# Mutating an antibody Fv against NapD

The target was the bacterial chaperone NapD: MDISGLIIDTQEGAMDRVAAAVAALDGVEILRTVEPSRLLALVEADGIDPSMQLTEQIWAIPGVAAINLTCHYHDVEGDDDRRAGGAASLVDRIAPGRR

The starting heavy (HC) and light (LC) chains, each numbered sequentially, were: VH: QVQLVQSGAEVKKPGSSVKVSCKASGGSIIYEVIGWVRQAPGQGLEWVGSVIPFFDIANYARKFQGRVTITADKSSNIAYMELTSLRFEDTAVYYCARVQVTTDSGGRYHKTAAMDVWGQGTTVTVSS VL: QSALTQPPSASGSPGQSVTISCTGTYNDVRLLKYVSWYQQHAGKVPKLMIFEVSKRPSGVPDRFSGSKSGNTASLTVSGLQAEDEADYYCSSLGKTRSDQVFGGGTKLTVL

The predicted pose of the binder on its target:
């Protein structure tokens, strides 16, 4: 399983639409918005190819201006479901002190 | 505000196919998650699958893999569910519904399991 | 067989409280994270009553409440009324994020 943190910059006025569209994708969650037009997304996928596909799909949304990978985590233990905070642990690395 | 209106009842023979439509009004479904749920007579609700029209991404419950195709026409604001190789056990009411994407005050967006807008249902009867 | 188990029936007299359970058949912290409850009167479409375990959509009376403890979610209907007689379904995400699962449903009878 692969977990990635993305920063998505949007065109002005498109942030909420882009956020909702991104969150509709399986394995993607918007963790917070940064006004006026920046999103912090968490992407969880079964491998690098599905993760890259999700990123390409995000690029296709009208109003996306840039996507930057902030971190990438590959769970080598194979039992990440018991650590319900696998995504929360990644968030601590991407955005320490997140509220 | 969004309303979902489904196509009318159908009577089909075993081995044939059915295609149910789900038209949205009062808002666009292009970025929504449209789910399909069925209910056989006297039975409970059963998940069939979903589509996200903009991305043309469909997902199917394992039970229906290979027999179901869920699509959408973005320009007409219509989602479709097609079920092939019909059996008597496929007799059911088929519903489309919008799967909720919710936000909170912190700007978090996530997809929930909840379906907050439902179509009226389409009765499909498979009989010889 | 569903990943969510509900009792097939429940009953109560007007004014009483009734609790309907929804228990996961396996332990997964995600199975009951986003539990929803639907009310369905005979011949009608399902209506969302509770989402995200305990939240009520606008227009749903506050006598409907949801909770979760351990591997069991609960719907409580207080101040039971005749119009509450219906089938009630829980739902949540399945093992994969693209799947949804429903409980088998509970027929609530108002005596």
């Amino acid at each position: 399983m692969d977990i990635s943190g993305l920063i998505i910059d949007t065109q002005e006025g498109a942030m909420d639409r882009v956020a909702a569209a991104v969150a509709a994708l399986d394995g993607v969650e918007i963790l917070r918005t940064v006004e006026p037009s920046r999103l912090l997304a968490l992407v969880e996928a079964d491998g690098i190819d599905p993760s890259m596909q999700l990123t390409e799909q995000i690029w296709a949304i009208p109003g996306v201006a840039a996507i930057n990978l902030t971190c990438h985590y590959h769970d080598v233990e194979g039992d990440d479901d018991r650590r319900a905070g696998g995504a929360a642990s990644l968030v601590d690395r991407i955005a320490p002190g997140r509220r | 505000q969004v309303q979902l209106v489904q196509s009318g009842a159908e009577v089909k023979k075993p081995g044939s196919s059915v295609k149910v439509s789900c038209k949205a009004s009062g808002g666009s479904i292009i970025y929504e998650v449209i789910g399909w749920v069925r209910q056989a007579p006297g039975q409970g609700l059963e998940w069939v699958g979903s589509v996200i029209p903009f991305f043309d991404i469909a997902n199917y419950a394992r039970k229906f893999q290979g027999r179901v195709t869920i699509t959408a026409d973005k320009s007409s604001n219509i989602a479709y569910m097609e079920l092939t190789s019909l059996r008597f056990e496929d007799t059911a009411v088929y519903y489309c519904a919008r799967v909720q994407v919710t936000t909170d005050s912190g700007g978090r967006y996530h997809k929930t399991a909840a379906m907050d807008v439902w179509g009226q249902g389409t009765t499909v009867t498979v009989s010889s | 067989q569903s990943a969510l188990t509900q009792p097939p029936s429940a009953s109560g007299s007007p004014g009483q409280s009734v609790t309907i359970s929804c228990t996961g058949t396996y332990n997964d912290v995600r199975l009951l994270k986003y539990v929803s409850w639907y009310q369905q009167h005979a011949g009608k479409v399902p209506k969302l009553m509770i989402f995200e375990v305990s939240k009520r959509p606008s227009g749903v009376p506050d006598r409907f409440s949801g909770s979760k403890s351990g591997n069991t979610a609960s719907l409580t209907v207080s101040g039971l009324q005749a119009e509450d007689e219906a089938d009630y379904y829980c739902s949540s995400l399945g093992k994969t994020r693209s799947d949804q699962v429903f409980g088998g449903g509970t027929k609530l009878t108002v005596l």

All structures and binding outcomes here were computed predictions, not measurements.

## Step 1: HC R to K at position 108, LC R to F at position 97

The predicted effect on affinity was detrimental. HC R108 had formed a salt bridge with target E29 and rested against L31, whereas the shorter lysine held no lasting contact. LC position 97 only grazed NapD before and after. HC Y109 also lost its backbone hydrogen bond to target I30.

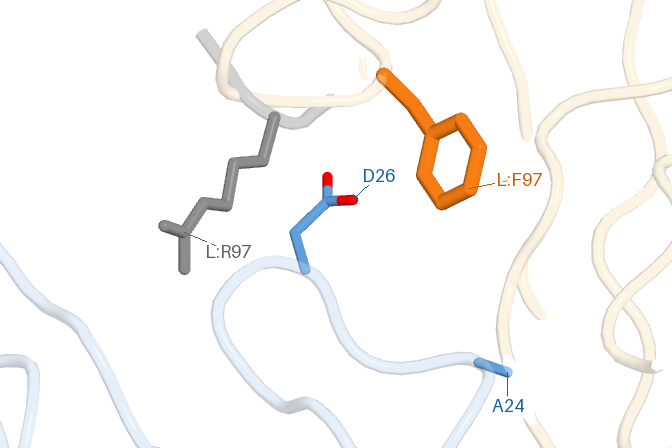
LC R to F at position 97 near target A24 and D26, with the old binder overlaid on the new pose (old side chain gray, new orange, target blue). The close-ups each come from a single predicted structure, whose polar contacts are dashed; the text goes by what most predictions agree on, which may be fewer bonds.

## Step 2: HC R to K at position 108, LC S to F at position 98

This variant was predicted to bind far less strongly than the starting design, and could not be placed reliably. LC S98 had brushed target D26, where a bulky ring may fit poorly.

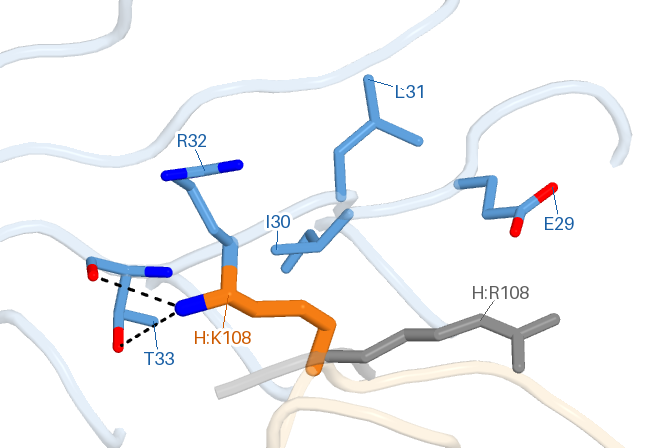
HC R to K at position 108, with target E29 and L31.

## Step 3: HC I to S at position 30, HC F to Y at position 54, LC R to E at position 97

With these mutations, the modelled binder fell far behind, leaving no dependable structure. HC I30 had lacked steady contacts, but HC F54 had covered target A60, I61 and P62. A hydroxyl on that nonpolar patch, or a glutamate near target D26, could have been costly.

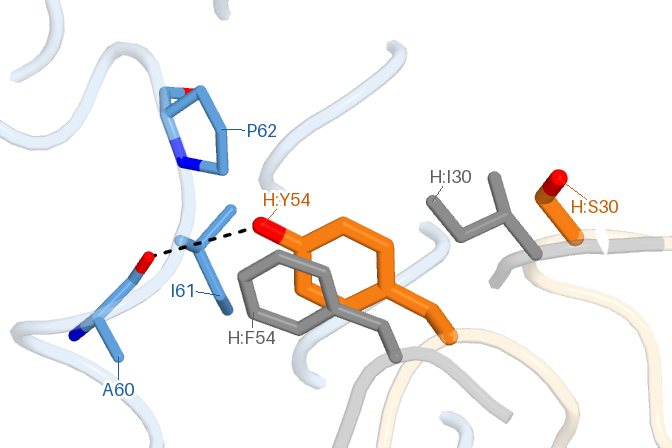
HC F to Y at position 54 and I to S at position 30, with target A60, I61 and P62.

## Step 4: HC Y to W at position 31, HC G to N at position 106

The expected effect was strongly detrimental, and the binding geometry was uncertain. HC Y31 had nestled against target R17, A21 and P62, while HC G106 skimmed the target's L31–T33 strand. Either larger replacement may have caused crowding.

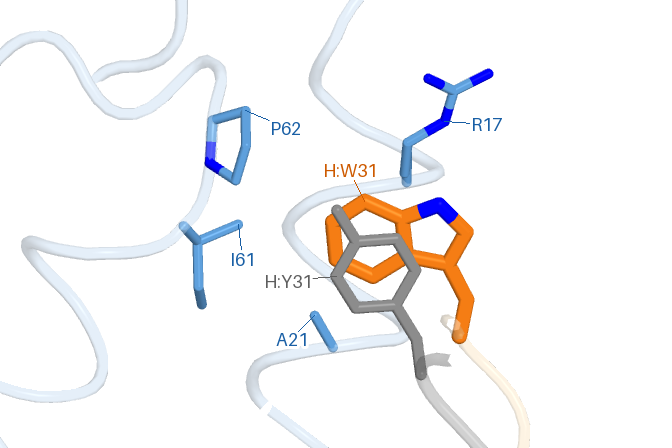
HC Y to W at position 31, with target R17, A21 and P62.

## Step 5: HC G to Q at position 107, LC V to K at position 29

Computed binding was weaker than that of the current lead, still the starting design. Neither original residue had engaged NapD firmly, and the new arrangement was unreliable, so contacts did not explain the loss.

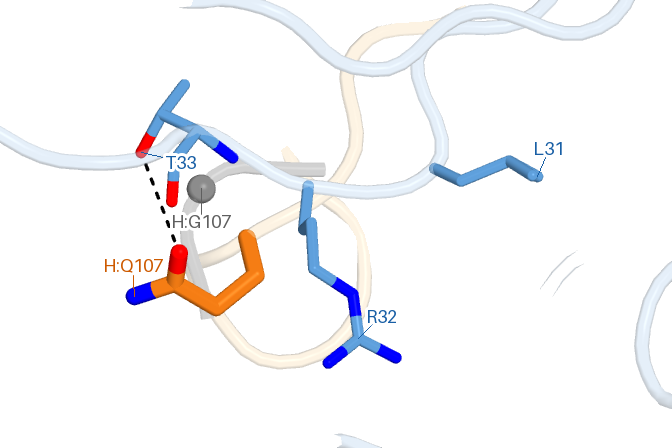
HC G to Q at position 107, with target L31, R32 and T33.

## Step 6: HC K to R at position 111, LC S to G at position 98

With this pair in place, the binder was predicted to outbind the current lead, and both were kept. HC R111 retained lysine's hydrogen bond to the target A24 backbone, added a backbone bond to A23 and leaned on D26. LC G98 bonded to target D26 through its backbone, and LC R30 gained a salt bridge there. Glycine's flexibility may have helped the loops gather around this aspartate.

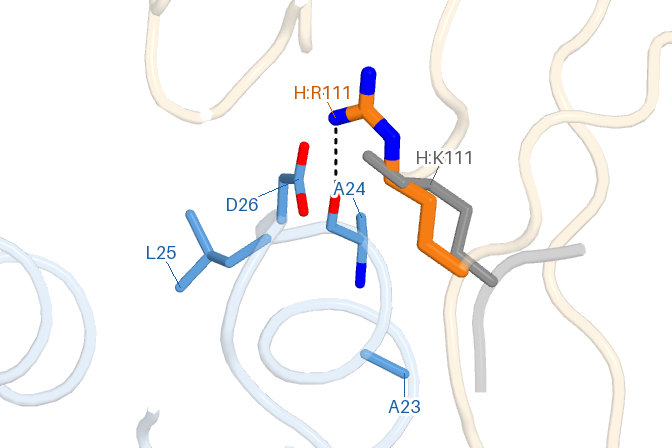
HC K to R at position 111, with target A23, A24 and D26.

## Step 7: HC F to Y at position 54, LC R to F at position 97

The modelled effect was severely detrimental, with no trustworthy placement. In the current lead, LC R97 touched target D26 and L54 and hydrogen-bonded to Q53, a bond phenylalanine's side chain cannot make. HC Y54 again risked putting a hydroxyl against target I61 and P62.

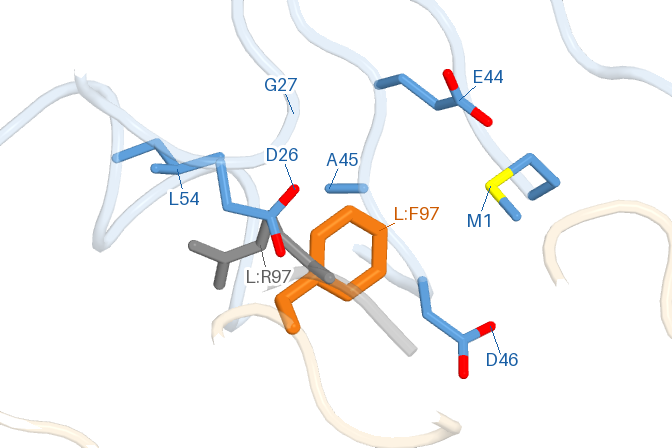
LC R to F at position 97, with target D26, E44 and L54.

## Step 8: HC V to F at position 33, HC F to P at position 55

The variant was expected to bind far more weakly, and its position was unresolved. HC V33 had met target A24, perhaps leaving no room for a ring. HC F55 had spanned target A21, L25, Q57 and I61; proline offers less surface and constrains the backbone.

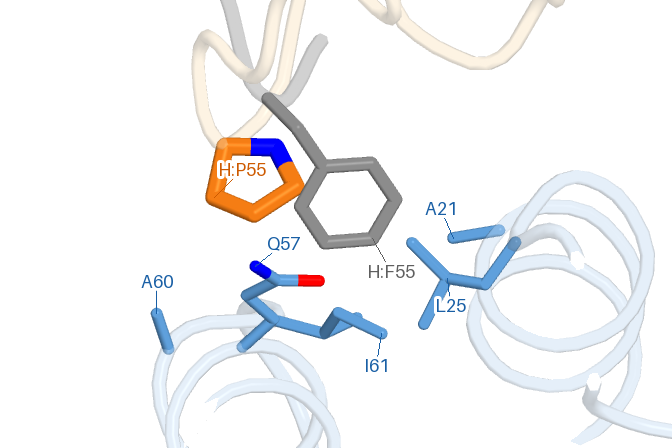
HC F to P at position 55, with target L25, Q57 and I61.

## Step 9: HC I to V at position 52, HC Y to W at position 109, LC D to T at position 99

With these mutations, predicted binding roughly matched the current lead, which stayed. The shorter HC V52 lost target L25, and LC T99 gave up a faint contact with target D26. HC W109 kept the backbone bond to target I30 while trading A23 and T33 for D16, A19 and A20. Gains and losses may have cancelled.

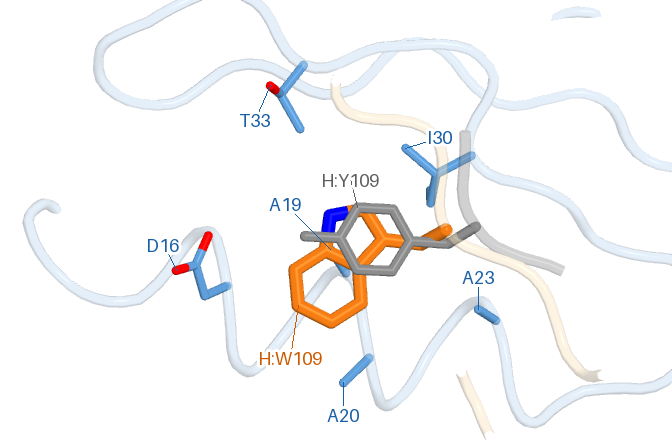
HC Y to W at position 109, with target D16, A19 and I30.

## Step 10: HC R to G at position 108, LC R to N at position 97

The computed effect was beneficial, and both mutations were carried forward. LC N97 exchanged arginine's bond to target Q53 for bonds to the backbone of D26, E44 and D46, a role suited to a small amide. HC G108 gave up the salt bridge to target E29 but removed a positive charge near target R98, possibly easing repulsion.

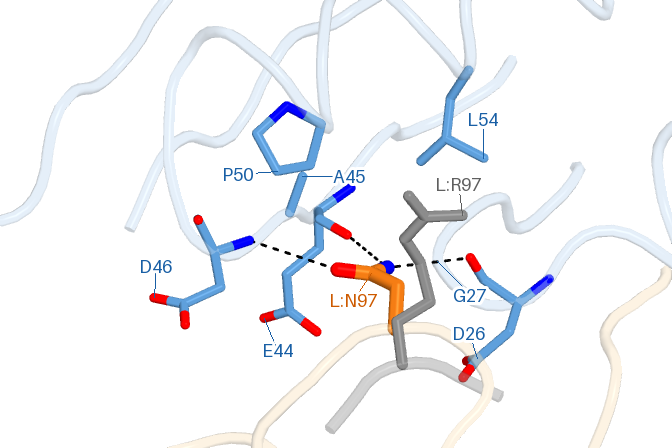
LC R to N at position 97, with target D26, E44 and D46.

## Step 11: HC I to S at position 30, HC G to R at position 108, LC N to L at position 97

This variant was predicted to bind about as strongly as the current lead and was not adopted. LC L97 replaced asparagine's hydrogen bonds with packing against target D26 and L54. HC R108 regained its bridge to target E29, perhaps compensating, while HC position 30 remained unengaged.

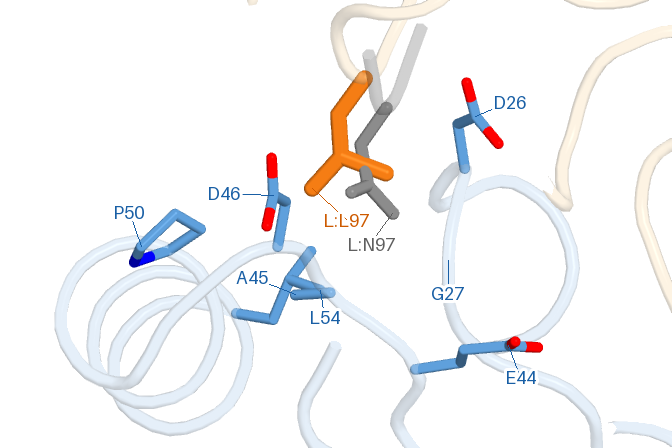
LC N to L at position 97, with target D26 and L54.

## Step 12: HC F to L at positions 54 and 55, LC N to H at position 97

With all three in place, the modelled binder far outperformed the current lead and replaced it. Both leucines kept contact with target I61: HC L54 traded target A21 for P62, and HC L55 retained target L25 while trading A21 and Q57 for A60. Branched side chains may fit this hydrophobic patch better than flat rings. LC H97 lay against target D26 and kept the bond to the E44 backbone. No mutation's share was isolated.

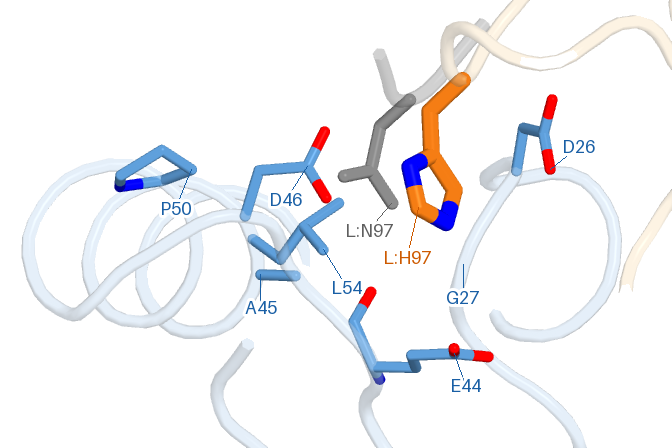
LC N to H at position 97, with target D26 and E44.

## Step 13: HC V to M at position 101, LC V to H at position 29

The expected effect on affinity was detrimental. HC M101 touched target A23 and A24, as valine had, while LC H29 turned a glancing contact into packing against target M1 and E44. However, HC L54 lost target I61 and P62, and HC L55 lost target A60, which may have outweighed the gain.

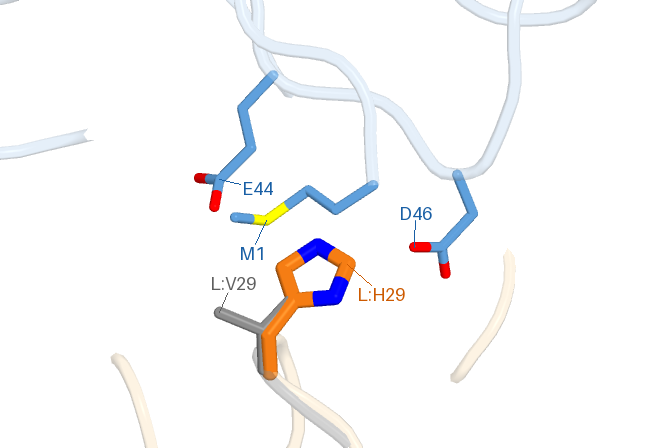
LC V to H at position 29 near target M1 and E44, with the old binder overlaid on the new pose.

## Step 14: HC I to M at position 57, HC G to L at position 108, LC G to K at position 98

Predicted binding was far weaker, and no credible complex emerged. HC I57 had touched target Q57, and HC G108 had skimmed the target's I30–R32 strand. Replacing LC G98 may have disturbed its backbone bond to target D26.

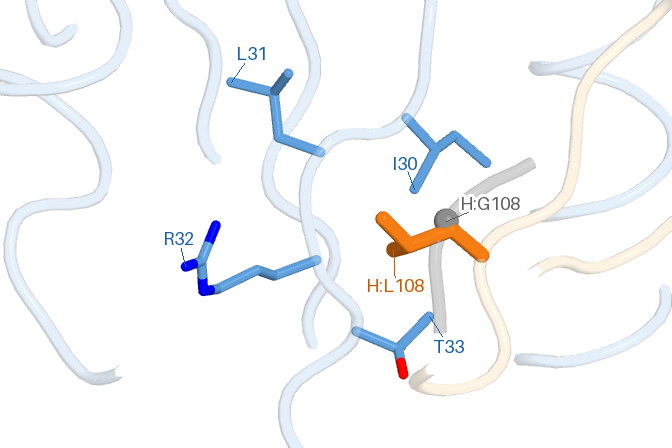
HC G to L at position 108, with target I30, L31 and R32.

## Step 15: HC L to F at position 55, HC G to R at position 108, LC H to I at position 97

With these changes, computed binding fell far below the current lead's. HC F55 traded target A60 for Q57, and LC I97 lost the bond to target E44. HC R108 sat against the like-charged target R98 without recovering its E29 bridge, while HC D104 lost its bridge to target R98. All could have contributed.

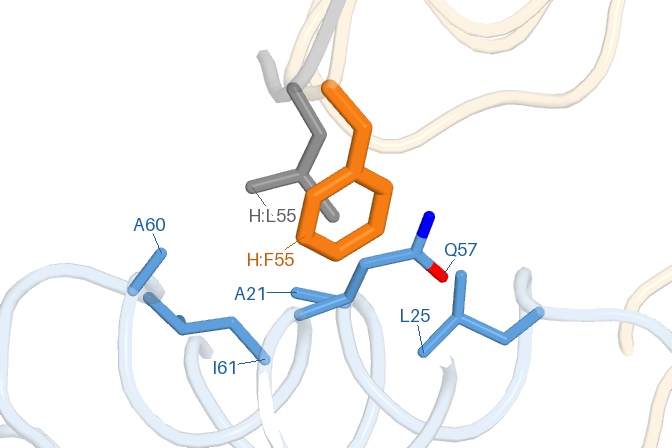
HC L to F at position 55, with target L25, Q57 and A60.

## Step 16: HC L to F at position 55, HC V to Y at position 101

The predicted effect was strongly detrimental, with no reliable structure. HC L55 had fitted against target L25, A60 and I61, and HC V101 against target A23 and A24. Aromatic rings may have overfilled either site.

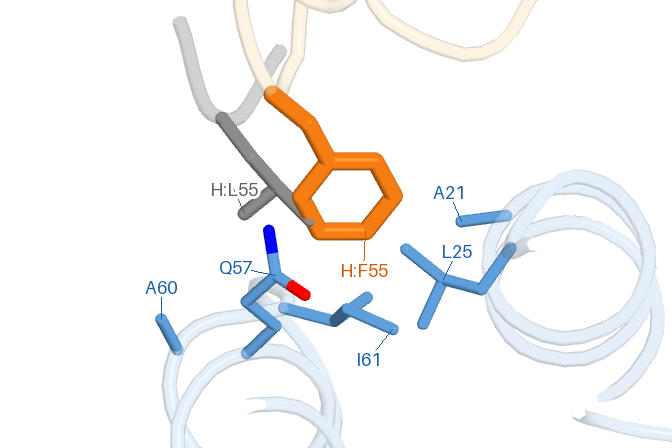
HC L to F at position 55, with target L25, A60 and I61.

## Step 17: HC G to K at position 107, HC Y to K at position 109

The variant was expected to bind far less strongly than the current lead. HC K107 gained a salt bridge to target E35, beyond glycine's reach. HC K109 kept the backbone bond to target I30 but lost tyrosine's bond to D16 and its packing against A20 and I30. Those losses, along with HC L54 leaving target I61 and P62, probably outweighed the new bridge.

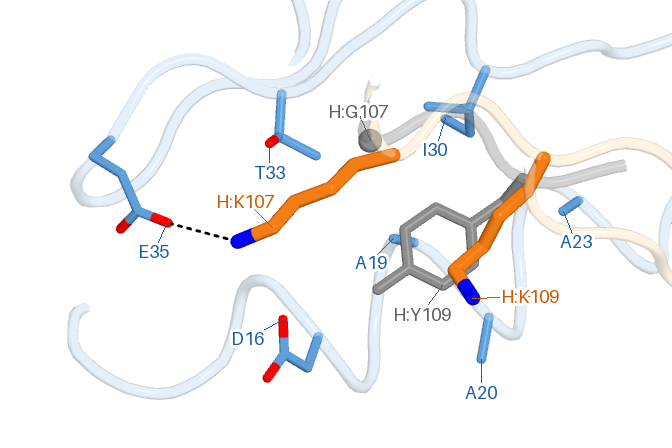
HC Y to K at position 109 and G to K at position 107, with target D16, I30 and E35.

## What NapD wants from a binder

The best design came from step 12 and was predicted to bind far better than the start, with a confidently modelled interface. It carried HC L54, L55, G108 and R111, plus LC H97 and G98: VH: QVQLVQSGAEVKKPGSSVKVSCKASGGSIIYEVIGWVRQAPGQGLEWVGSVIPLLDIANYARKFQGRVTITADKSSNIAYMELTSLRFEDTAVYYCARVQVTTDSGGGYHRTAAMDVWGQGTTVTVSS VL: QSALTQPPSASGSPGQSVTISCTGTYNDVRLLKYVSWYQQHAGKVPKLMIFEVSKRPSGVPDRFSGSKSGNTASLTVSGLQAEDEADYYCSSLGKTHGDQVFGGGTKLTVL

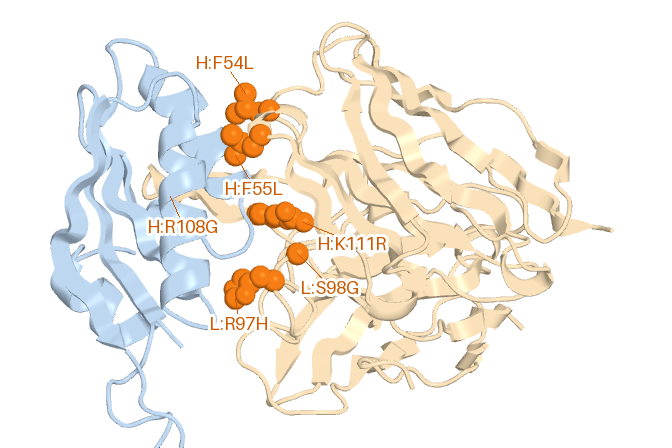
The final complex, with NapD pale blue, the binder pale orange and side chains that differ from the start as orange spheres.

The predictions favored medium-sized aliphatic side chains on the hydrophobic surface: leucines at HC 54 and 55 against target L25 and A60–P62, and HC V33, I52 and V101 around target A24. They favored an aromatic residue at HC 109, where the backbone paired with target I30.

Around target D26, they favored HC R111, LC R30, glycine at LC 98 and a compact hydrogen-bonding residue at LC 97. Salt bridges from LC K33 to target E29 and from HC D104 to target R98 added polar anchors.

Disfavored variants carried tyrosine at HC 54, proline at HC 55, lysine at HC 108 or 109, or added bulk at HC 31, 33 and 101 or LC 98. Because mutations always came in groups, each single-position preference remained an inference.